A nanobody against a Hydrogenophaga response regulator

The target is a response regulator from an unclassified Hydrogenophaga, possibly a single domain of the protein.

Target sequence: MTLEEKAGTSEDLTFMVVDDDQVLVHALARALRPLGKVAFSNNFDSVHLTASSAKPRVMLIDIDLPLVTGIEIARRIRSNQEMDLVYILMMTSHRSEAVLKQVAGLDVDGLLEKPIDIPALLVRVKAFLSEPRRGPPSSGN

Starting nanobody binder, numbered sequentially along its chain: QVQLQESGGGLVQPGGSLRLSCAASGTPLSIDIVGWYRQAPGKERELVASILLGRIPGYAESVEGRFTISRDNVKNTLYLQMNSLKPEDTAMYYCRDRGRRSWGQGTQVTVSS

Structure prediction before any mutation:
Amino acid sequence: MTLEEKAGTSEDLTFMVVDDDQVLVHALARALRPLGKVAFSNNFDSVHLTASSAKPRVMLIDIDLPLVTGIEIARRIRSNQEMDLVYILMMTSHRSEAVLKQVAGLDVDGLLEKPIDIPALLVRVKAFLSEPRRGPPSSGN
Amino acid sequence: QVQLQESGGGLVQPGGSLRLSCAASGTPLSIDIVGWYRQAPGKERELVASILLGRIPGYAESVEGRFTISRDNVKNTLYLQMNSLKPEDTAMYYCRDRGRRSWGQGTQVTVSS
């Protein structure tokens, strides 16, 4: 399902997949669709704005994208405090310590190494979706 | 459900050191990403340090070289060794297990002469 078809109703989006590998995107969508609504974006330079509007519960973001890195996308998303509750999983085929250190310095929720272990991803995402939504500890009283 | 409890904060002079602890109970700390965040009054919460995949540390630029993150899987505890403390490090410090979306209650660090 494309973002264009859901522009007026994208606020209930569960998953957003950001990857230029169409084979992987379709495989992920097929696997995730039983758990909730899935969207993809081909506008990598602006996807952080689309995500801020749609507020998906889970984002899968490939690090190695045309024109902008997934690292930059994640940083832009987290610069908006309303997006702190979005579960961000970075995806990478890069295993260098330099890349891993960059991810460790990001405010993200995990890292998936390609090729993606889809059964393991599903277990992880189901666990997240079954938990109550929790904000950071703040002066909530 | 994982429960996180921070300790080790306090008042310290500039240039001093503190070691923060975050004891986890209920479940083991996740292997994915666990870390320390801080929030000064009137400012947004920021990432200070994290450990990715149980072994790769990452640091905010403002603390690199001064702070060291570590974990002890037997004690189910995350640590932050803070050296060469500056007044700018004054904040409430929170541990976070991002794999389980859990936060601790916070421990105050105050760096003042």
């Amino acid at each position: 399902m494309t973002l264009e078809e859901k522009a007026g109703t994208s606020e209930d989006l569960t998953f957003m997949v950001v990857d230029d590998d169409q084979v992987l995107v379709h495989a992920l969508a097929r696997a995730l669709r039983p758990l909730g609504k899935v969207a993809f974006s081909n506008n990598f330079d602006s996807v952080h704005l689309t995500a801020s509007s749609a507020k998906p519960r889970v984002m899968l973001i490939d690090i190695d994208l045309p024109l902008v890195t997934g690292i930059e996308i994640a940083r832009r998303i987290r610069s908006n405090q309303e997006m702190d509750l979005v579960y961000i999983l970075m995806m990478t085929s890069h295993r260098s310590e330099a890349v891993l250190k960059q991810v460790a310095g990001l405010d993200v929720d995990g890292l998936l190494e390609k090729p993606i272990d889809i059964p393991a991803l599903l277990v992880r995402v189901k666990a997240f979706l079954s938990e109550p939504r929790r904000g950071p500890p703040s002066s909530g009283n | 459900q994982v429960q996180l409890q921070e300790s080790g904060g306090g008042l310290v002079q500039p240039g001093g050191s503190l070691r923060l602890s975050c004891a986890a109970s209920g479940t083991p700390l996740s292997i994915d990403i666990v870390g320390w965040y801080r929030q000064a009054p009137g400012k947004e919460r920021e990432l200070v340090a994290s450990i990715l995949l149980g072994r790769i540390p990452g640091y905010a630029e403002s603390v690199e070289g001064r702070f060291t993150i570590s974990r002890d899987n037997v004690k189910n505890t995350l640590y932050l060794q803070m050296n060469s403390l500056k007044p700018e490090d004054t904040a409430m410090y929170y541990c976070r297990d991002r794999g389980r979306r859990s936060w601790g209650q916070g421990t105050q660090v105050t760096v003042s002469s």

All structures and outcomes described here are model predictions, not experimental results.

The L52→F/R98→N variant of the binder is predicted to lose affinity relative to the starting design, which serves as the reference until a variant improves on it. In CDR2, L52 rests on a hydrophobic patch of target L100, V103, A104 and L111; phenylalanine misses L100. In CDR3, asparagine keeps R98's hydrogen bond to the target V108 backbone but gives up its salt bridges to D107 and D109, while binder R96 picks up D109. Either swap could be responsible.

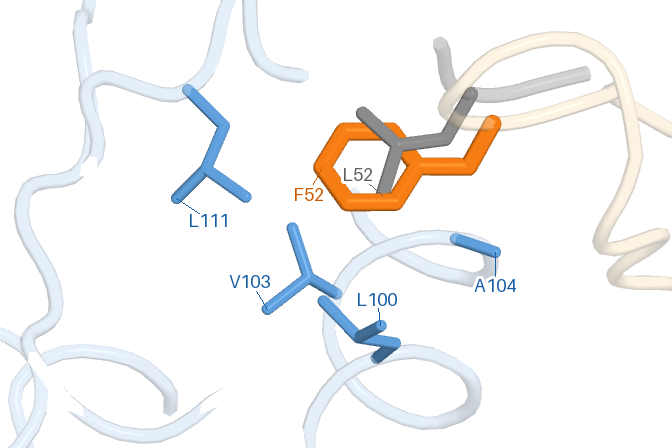
L52→F, with the old side chain in gray, the new in orange, and target L100, V103, A104 and L111 in blue. Here and below, any dashes link polar atoms that lie close in one sampled model; the text follows the consensus of the predictions, so the two can differ.

L52→M is expected to weaken the complex. Methionine touches the same four target residues as leucine, so the local contacts do not explain the loss. Its more flexible chain may cost more to hold still, and binder R55 now lies near target R95, a possible repulsion.

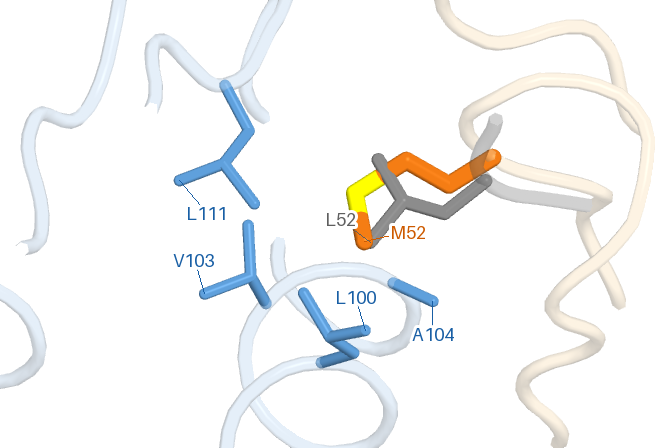
L52→M beside target L100, V103, A104 and L111.

Judged against the reference, the S50→R/L52→R variant's predicted hold is far looser. Binder S50 normally hydrogen-bonds to the backbone of target A104, beside the patch covered by L52. The variant cannot be placed reliably, so its contacts are unknown, but two long, charged side chains probably suit this nonpolar surface poorly.

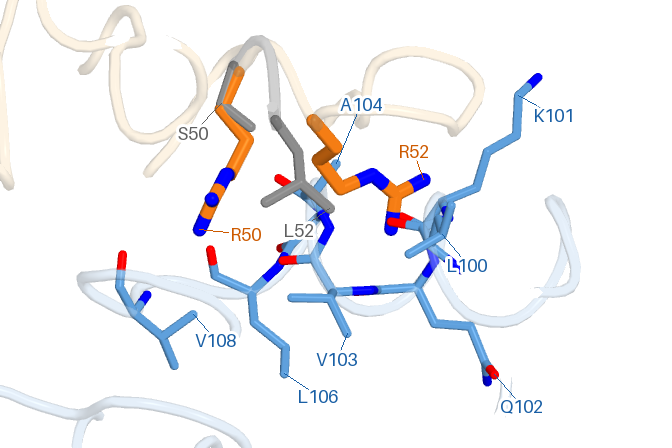
S50→R/L52→R laid onto the reference pose, with target L100 through L106 and V108.

L53→D/R98→N leaves the modelled hold about as it was. In CDR2, L53 only grazes target L100 and L111, whereas aspartate forms a salt bridge with target R95. N98 again gives up the bridges to target D107 and D109, and binder R96 again pairs with D109. Gains and losses may cancel, and neither swap is kept.

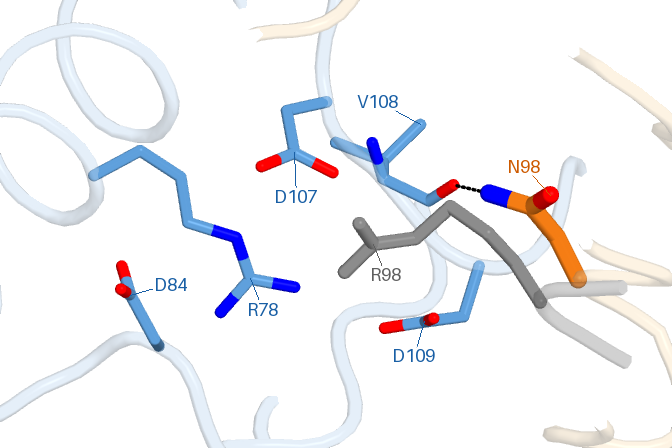
R98→N near target R78, D107, V108 and D109.

The G58→S/R101→N variant roughly keeps its predicted affinity. In CDR2, serine settles against target A104, which glycine hardly reaches. In CDR3, replacing R101 removes a salt bridge to target D109 and contacts with L85 and F128, but also a close approach to the positive R78. Asparagine instead hydrogen-bonds to target Y87 and the backbone of P132 and R134. This looks like an even trade, and the reference stands.

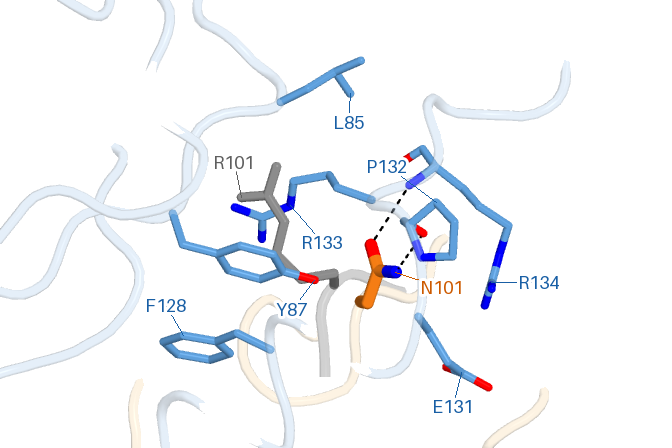
R101→N with target Y87, F128, P132, R133 and R134.

I56→R is expected to weaken the complex greatly. In CDR2, I56 lies against target E97, L100 and K101, and with arginine no dependable binding geometry emerges. Although two of those neighbours are charged, isoleucine probably uses their hydrocarbon stems along with L100. Arginine could disturb that fit and repel K101.

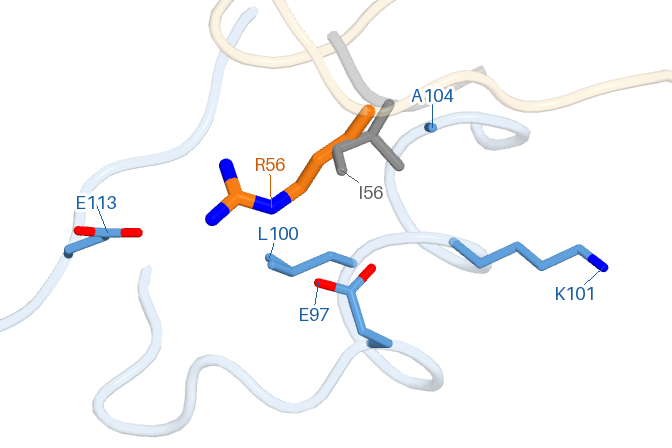
I56→R beside target E97, L100 and K101.

Compared with the reference, the I56→K/R101→M variant's computed hold is much looser, and its position on the target is uncertain. Lysine puts a positive charge where I56 meets target L100 and K101, while methionine cannot reproduce R101's salt bridge to target D109. The resemblance to I56→R casts suspicion on lysine, though the swaps are not separated.

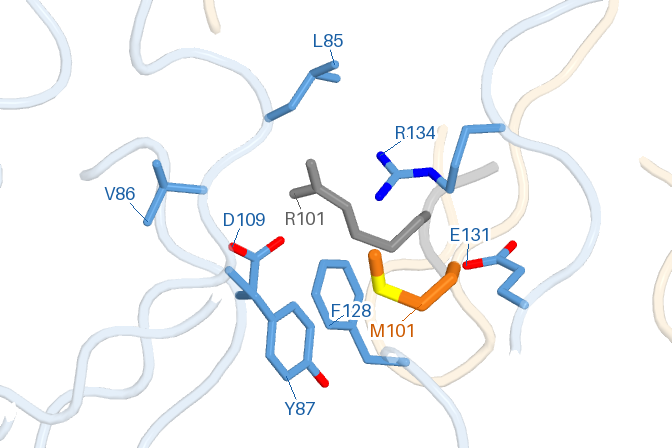
R101→M with target L85, Y87, D109 and F128.

L52→R/R101→M leaves the predicted hold far looser than the reference's, with no trustworthy structure to inspect. Arginine again replaces the leucine facing target L100, V103, A104 and L111, where burying a charge should be costly. The loss of binder R101's polar contacts may add to the damage.

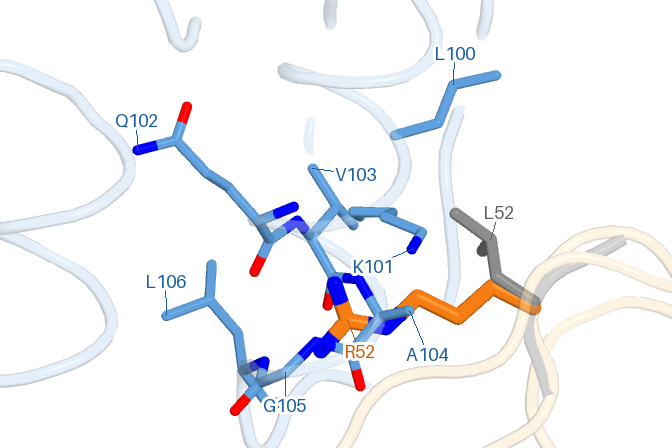
L52→R laid onto the reference pose, with target L100 through L106.

The D32→K/R101→H variant suffers a large loss of predicted affinity and has no well-defined placement. In CDR1, D32 forms a salt bridge with target R124, so lysine would turn an attraction into a repulsion. Histidine, shorter than arginine and mostly neutral, is also unlikely to preserve the bridge to target D109. Both may contribute.

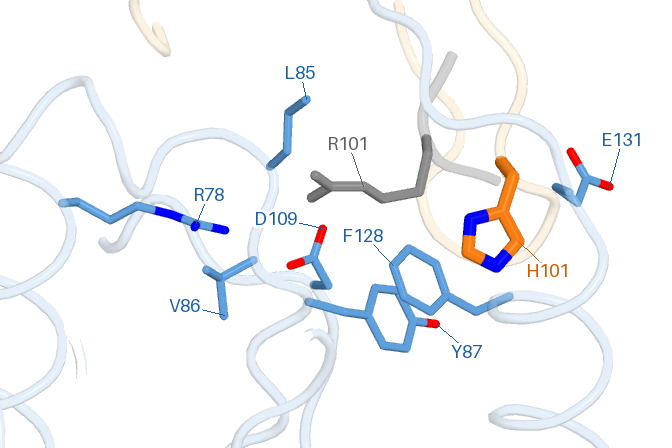
R101→H near target R78, Y87, D109 and F128.

R100→G/R101→Y is expected to strengthen the complex. Binder R100 only brushes target E131, and glycine makes no lasting contact. Tyrosine keeps R101's packing against target Y87 and F128 and adds E131, shedding both the D109 salt bridge and the like-charge approach to R78. Elsewhere, binder R55 gains a salt bridge to target E97. Aromatic packing, reduced positive charge or a freer loop could each help. This variant becomes the reference.

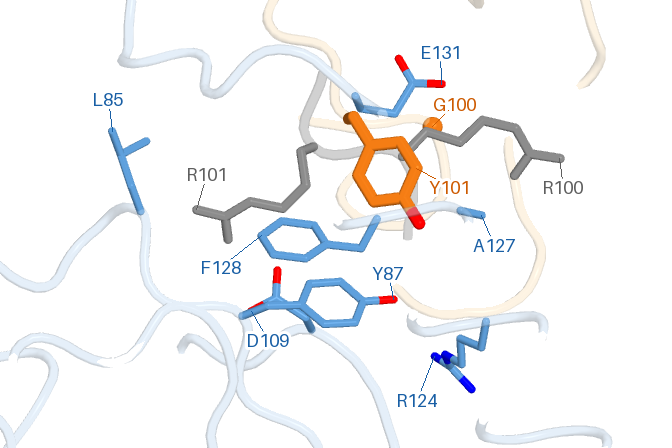
R100→G/R101→Y with target Y87, D109, F128 and E131.

Against the new reference, the I56→K/R98→K variant's modelled hold is far looser, and no reliable complex is obtained. Lysine at 98 preserves the charge facing target D107 and D109, though not arginine's hydrogen-bonding geometry. Lysine at 56 replaces a nonpolar contact with target L100 and K101. It is the likelier cause, since the other variants with a positive charge there also fare very poorly.

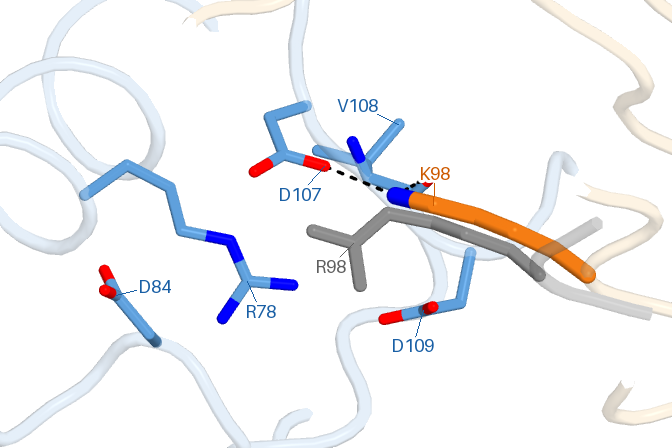
R98→K near target R78, D107, V108 and D109.

S50→N leaves the binder's predicted hold tighter. Serine's hydrogen bond to the backbone of target A104 gives way to bonds with the backbone of G105 and L106. The longer amide, able both to donate and to accept, appears well matched to this loop. The gain comes even though binder R98 loses its contacts with target V108 and its packing on D107. The swap joins the reference.

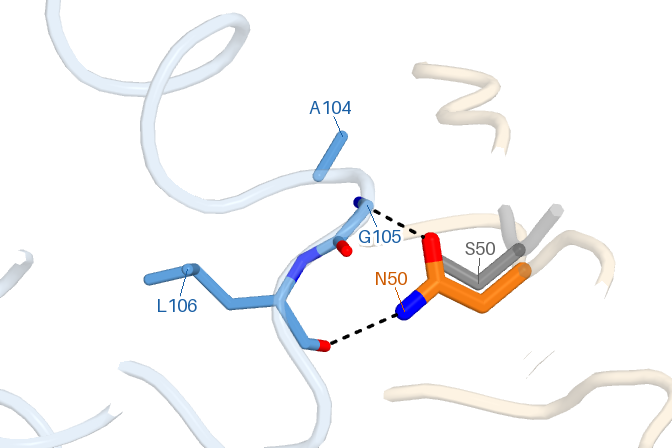
S50→N beside target A104, G105 and L106.

The L52→V/R98→I variant gains predicted affinity. Valine still covers target L100, V103 and A104, letting go of L111. Isoleucine stays against target D109 but gives up the salt bridges to D107 and D109, along with the unfavorable proximity to R78. Binder R45 gains a hydrogen bond to the target R134 backbone, while binder I33 and Y101 lose some packing. The contacts alone do not account for the gain; compact side chains and relief from R78 may contribute. Both swaps are carried into the reference.

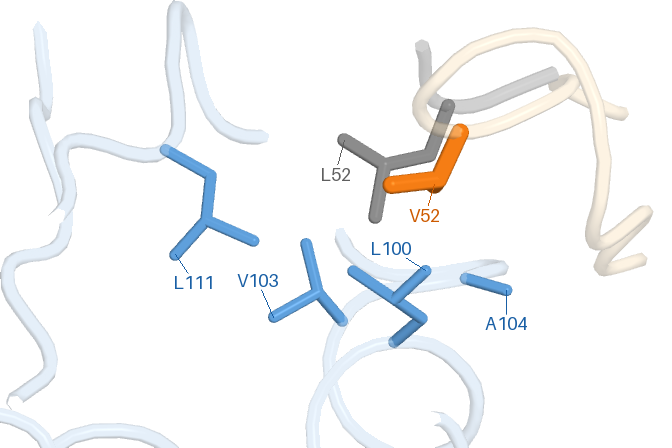
L52→V with target L100, V103, A104 and L111.

Y101→L is expected to leave the complex about as stable as before. In the current reference, Y101 has shifted onto target R124 and A127, and leucine touches A127 and F128 instead. An aromatic ring therefore seems unnecessary here if another side chain supplies nonpolar contact. The reference retains tyrosine.

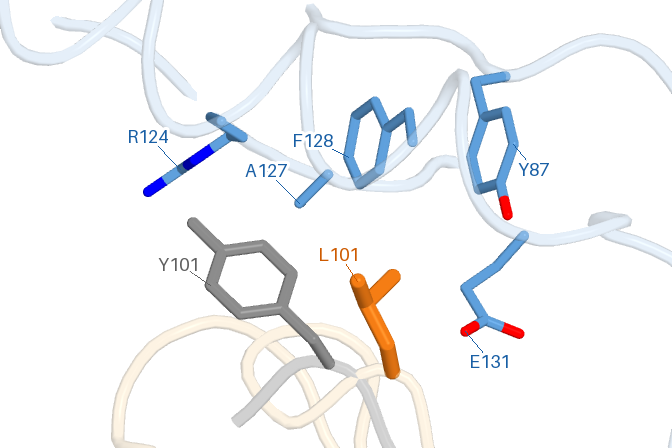
Y101→L near target R124, A127 and F128.

Relative to the reference, the V52→P variant's computed hold is much looser, with no credible docked arrangement. Proline is close to valine in size, but it restricts the backbone and lacks an amide hydrogen. It probably distorts the stretch of CDR2 that faces target L100, V103 and A104.

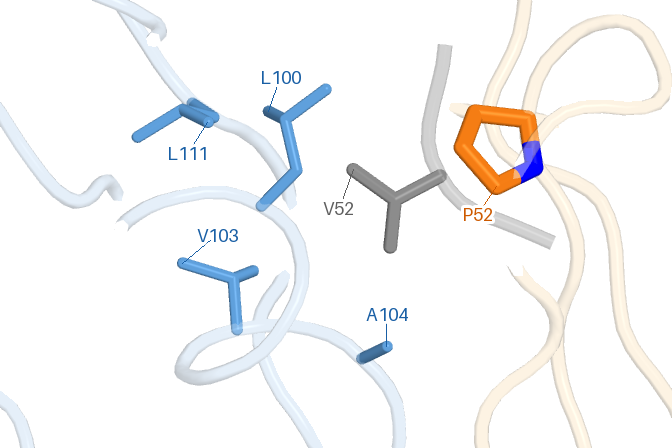
V52→P laid onto the reference pose, with target L100, V103, A104 and L111.

N50→S/Y101→R, which restores two starting residues, leaves the predicted hold looser. Serine returns to the backbone of target A104, abandoning G105 and L106. Arginine touches only target A127 and does not recover its former bridge to D109. Binder E44 gains a salt bridge to target R134, but binder W103 loses a hydrogen bond to target G135. The result agrees with the earlier benefit of N50, although arginine may share the blame.

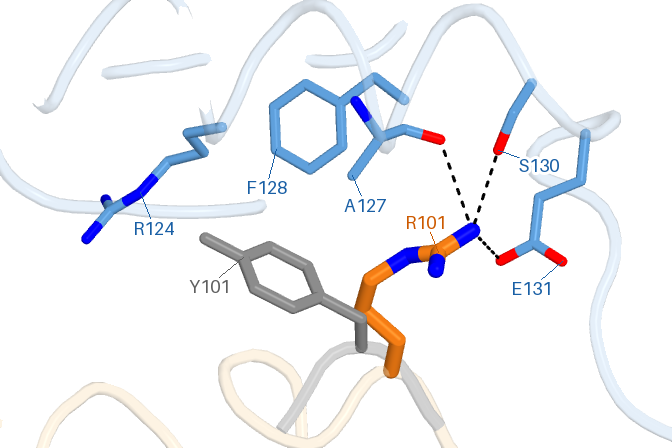
Y101→R with target R124, A127, F128 and E131.

The N50→H variant is predicted to lose affinity. Histidine hydrogen-bonds to the backbone of target A104 and L106 rather than G105 and L106, and leans on A104, while binder V52 loses touch with target V103. The bulkier ring may nudge CDR2 off its preferred seat, so N50 stays.

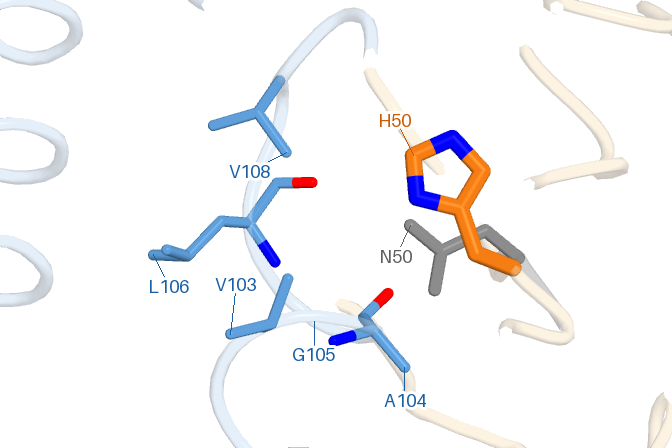
N50→H beside target V103, A104, G105 and L106.

The best design overall carries S50→N/L52→V/R98→I/R100→G/R101→Y. It is predicted to bind far better than the starting nanobody, and its interface is modelled with confidence.

Final sequence: QVQLQESGGGLVQPGGSLRLSCAASGTPLSIDIVGWYRQAPGKERELVANIVLGRIPGYAESVEGRFTISRDNVKNTLYLQMNSLKPEDTAMYYCRDIGGYSWGQGTQVTVSS

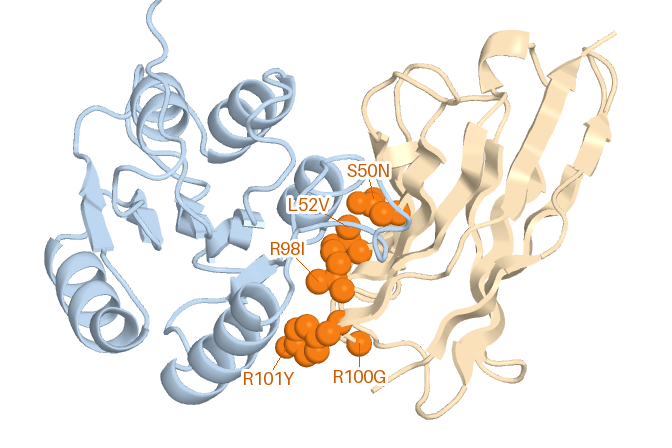
The whole final complex, with the target in pale blue, the binder in pale orange and side chains that differ from the start as orange spheres.

For this target, the predictions favor a binder whose CDR2 lays compact, branched nonpolar side chains against the surface from target L100 to A104, with valine at 52 and isoleucine at 56. At binder position 50 they favor asparagine over serine or histidine, bonding to the backbone of target G105 and L106. In CDR3 they favor the combination of isoleucine at 98, glycine at 100 and tyrosine or leucine at 101 over the original arginines, leaving binder R96 to pair with target D109.

Around this core, the modelled interface keeps binder D32 paired with target R124. The framework also takes part, with binder Y37 and L47 on the target's G105 to D107 loop and binder R45, Y94 and W103 around target P136, although no swap tests these framework contacts. The predictions argue against positive charge at 56, methionine or proline at 52, and histidine at 50. Arginine at 50 or 52, phenylalanine at 52 and lysine at 32 also look unfavorable, though that evidence comes only from paired swaps.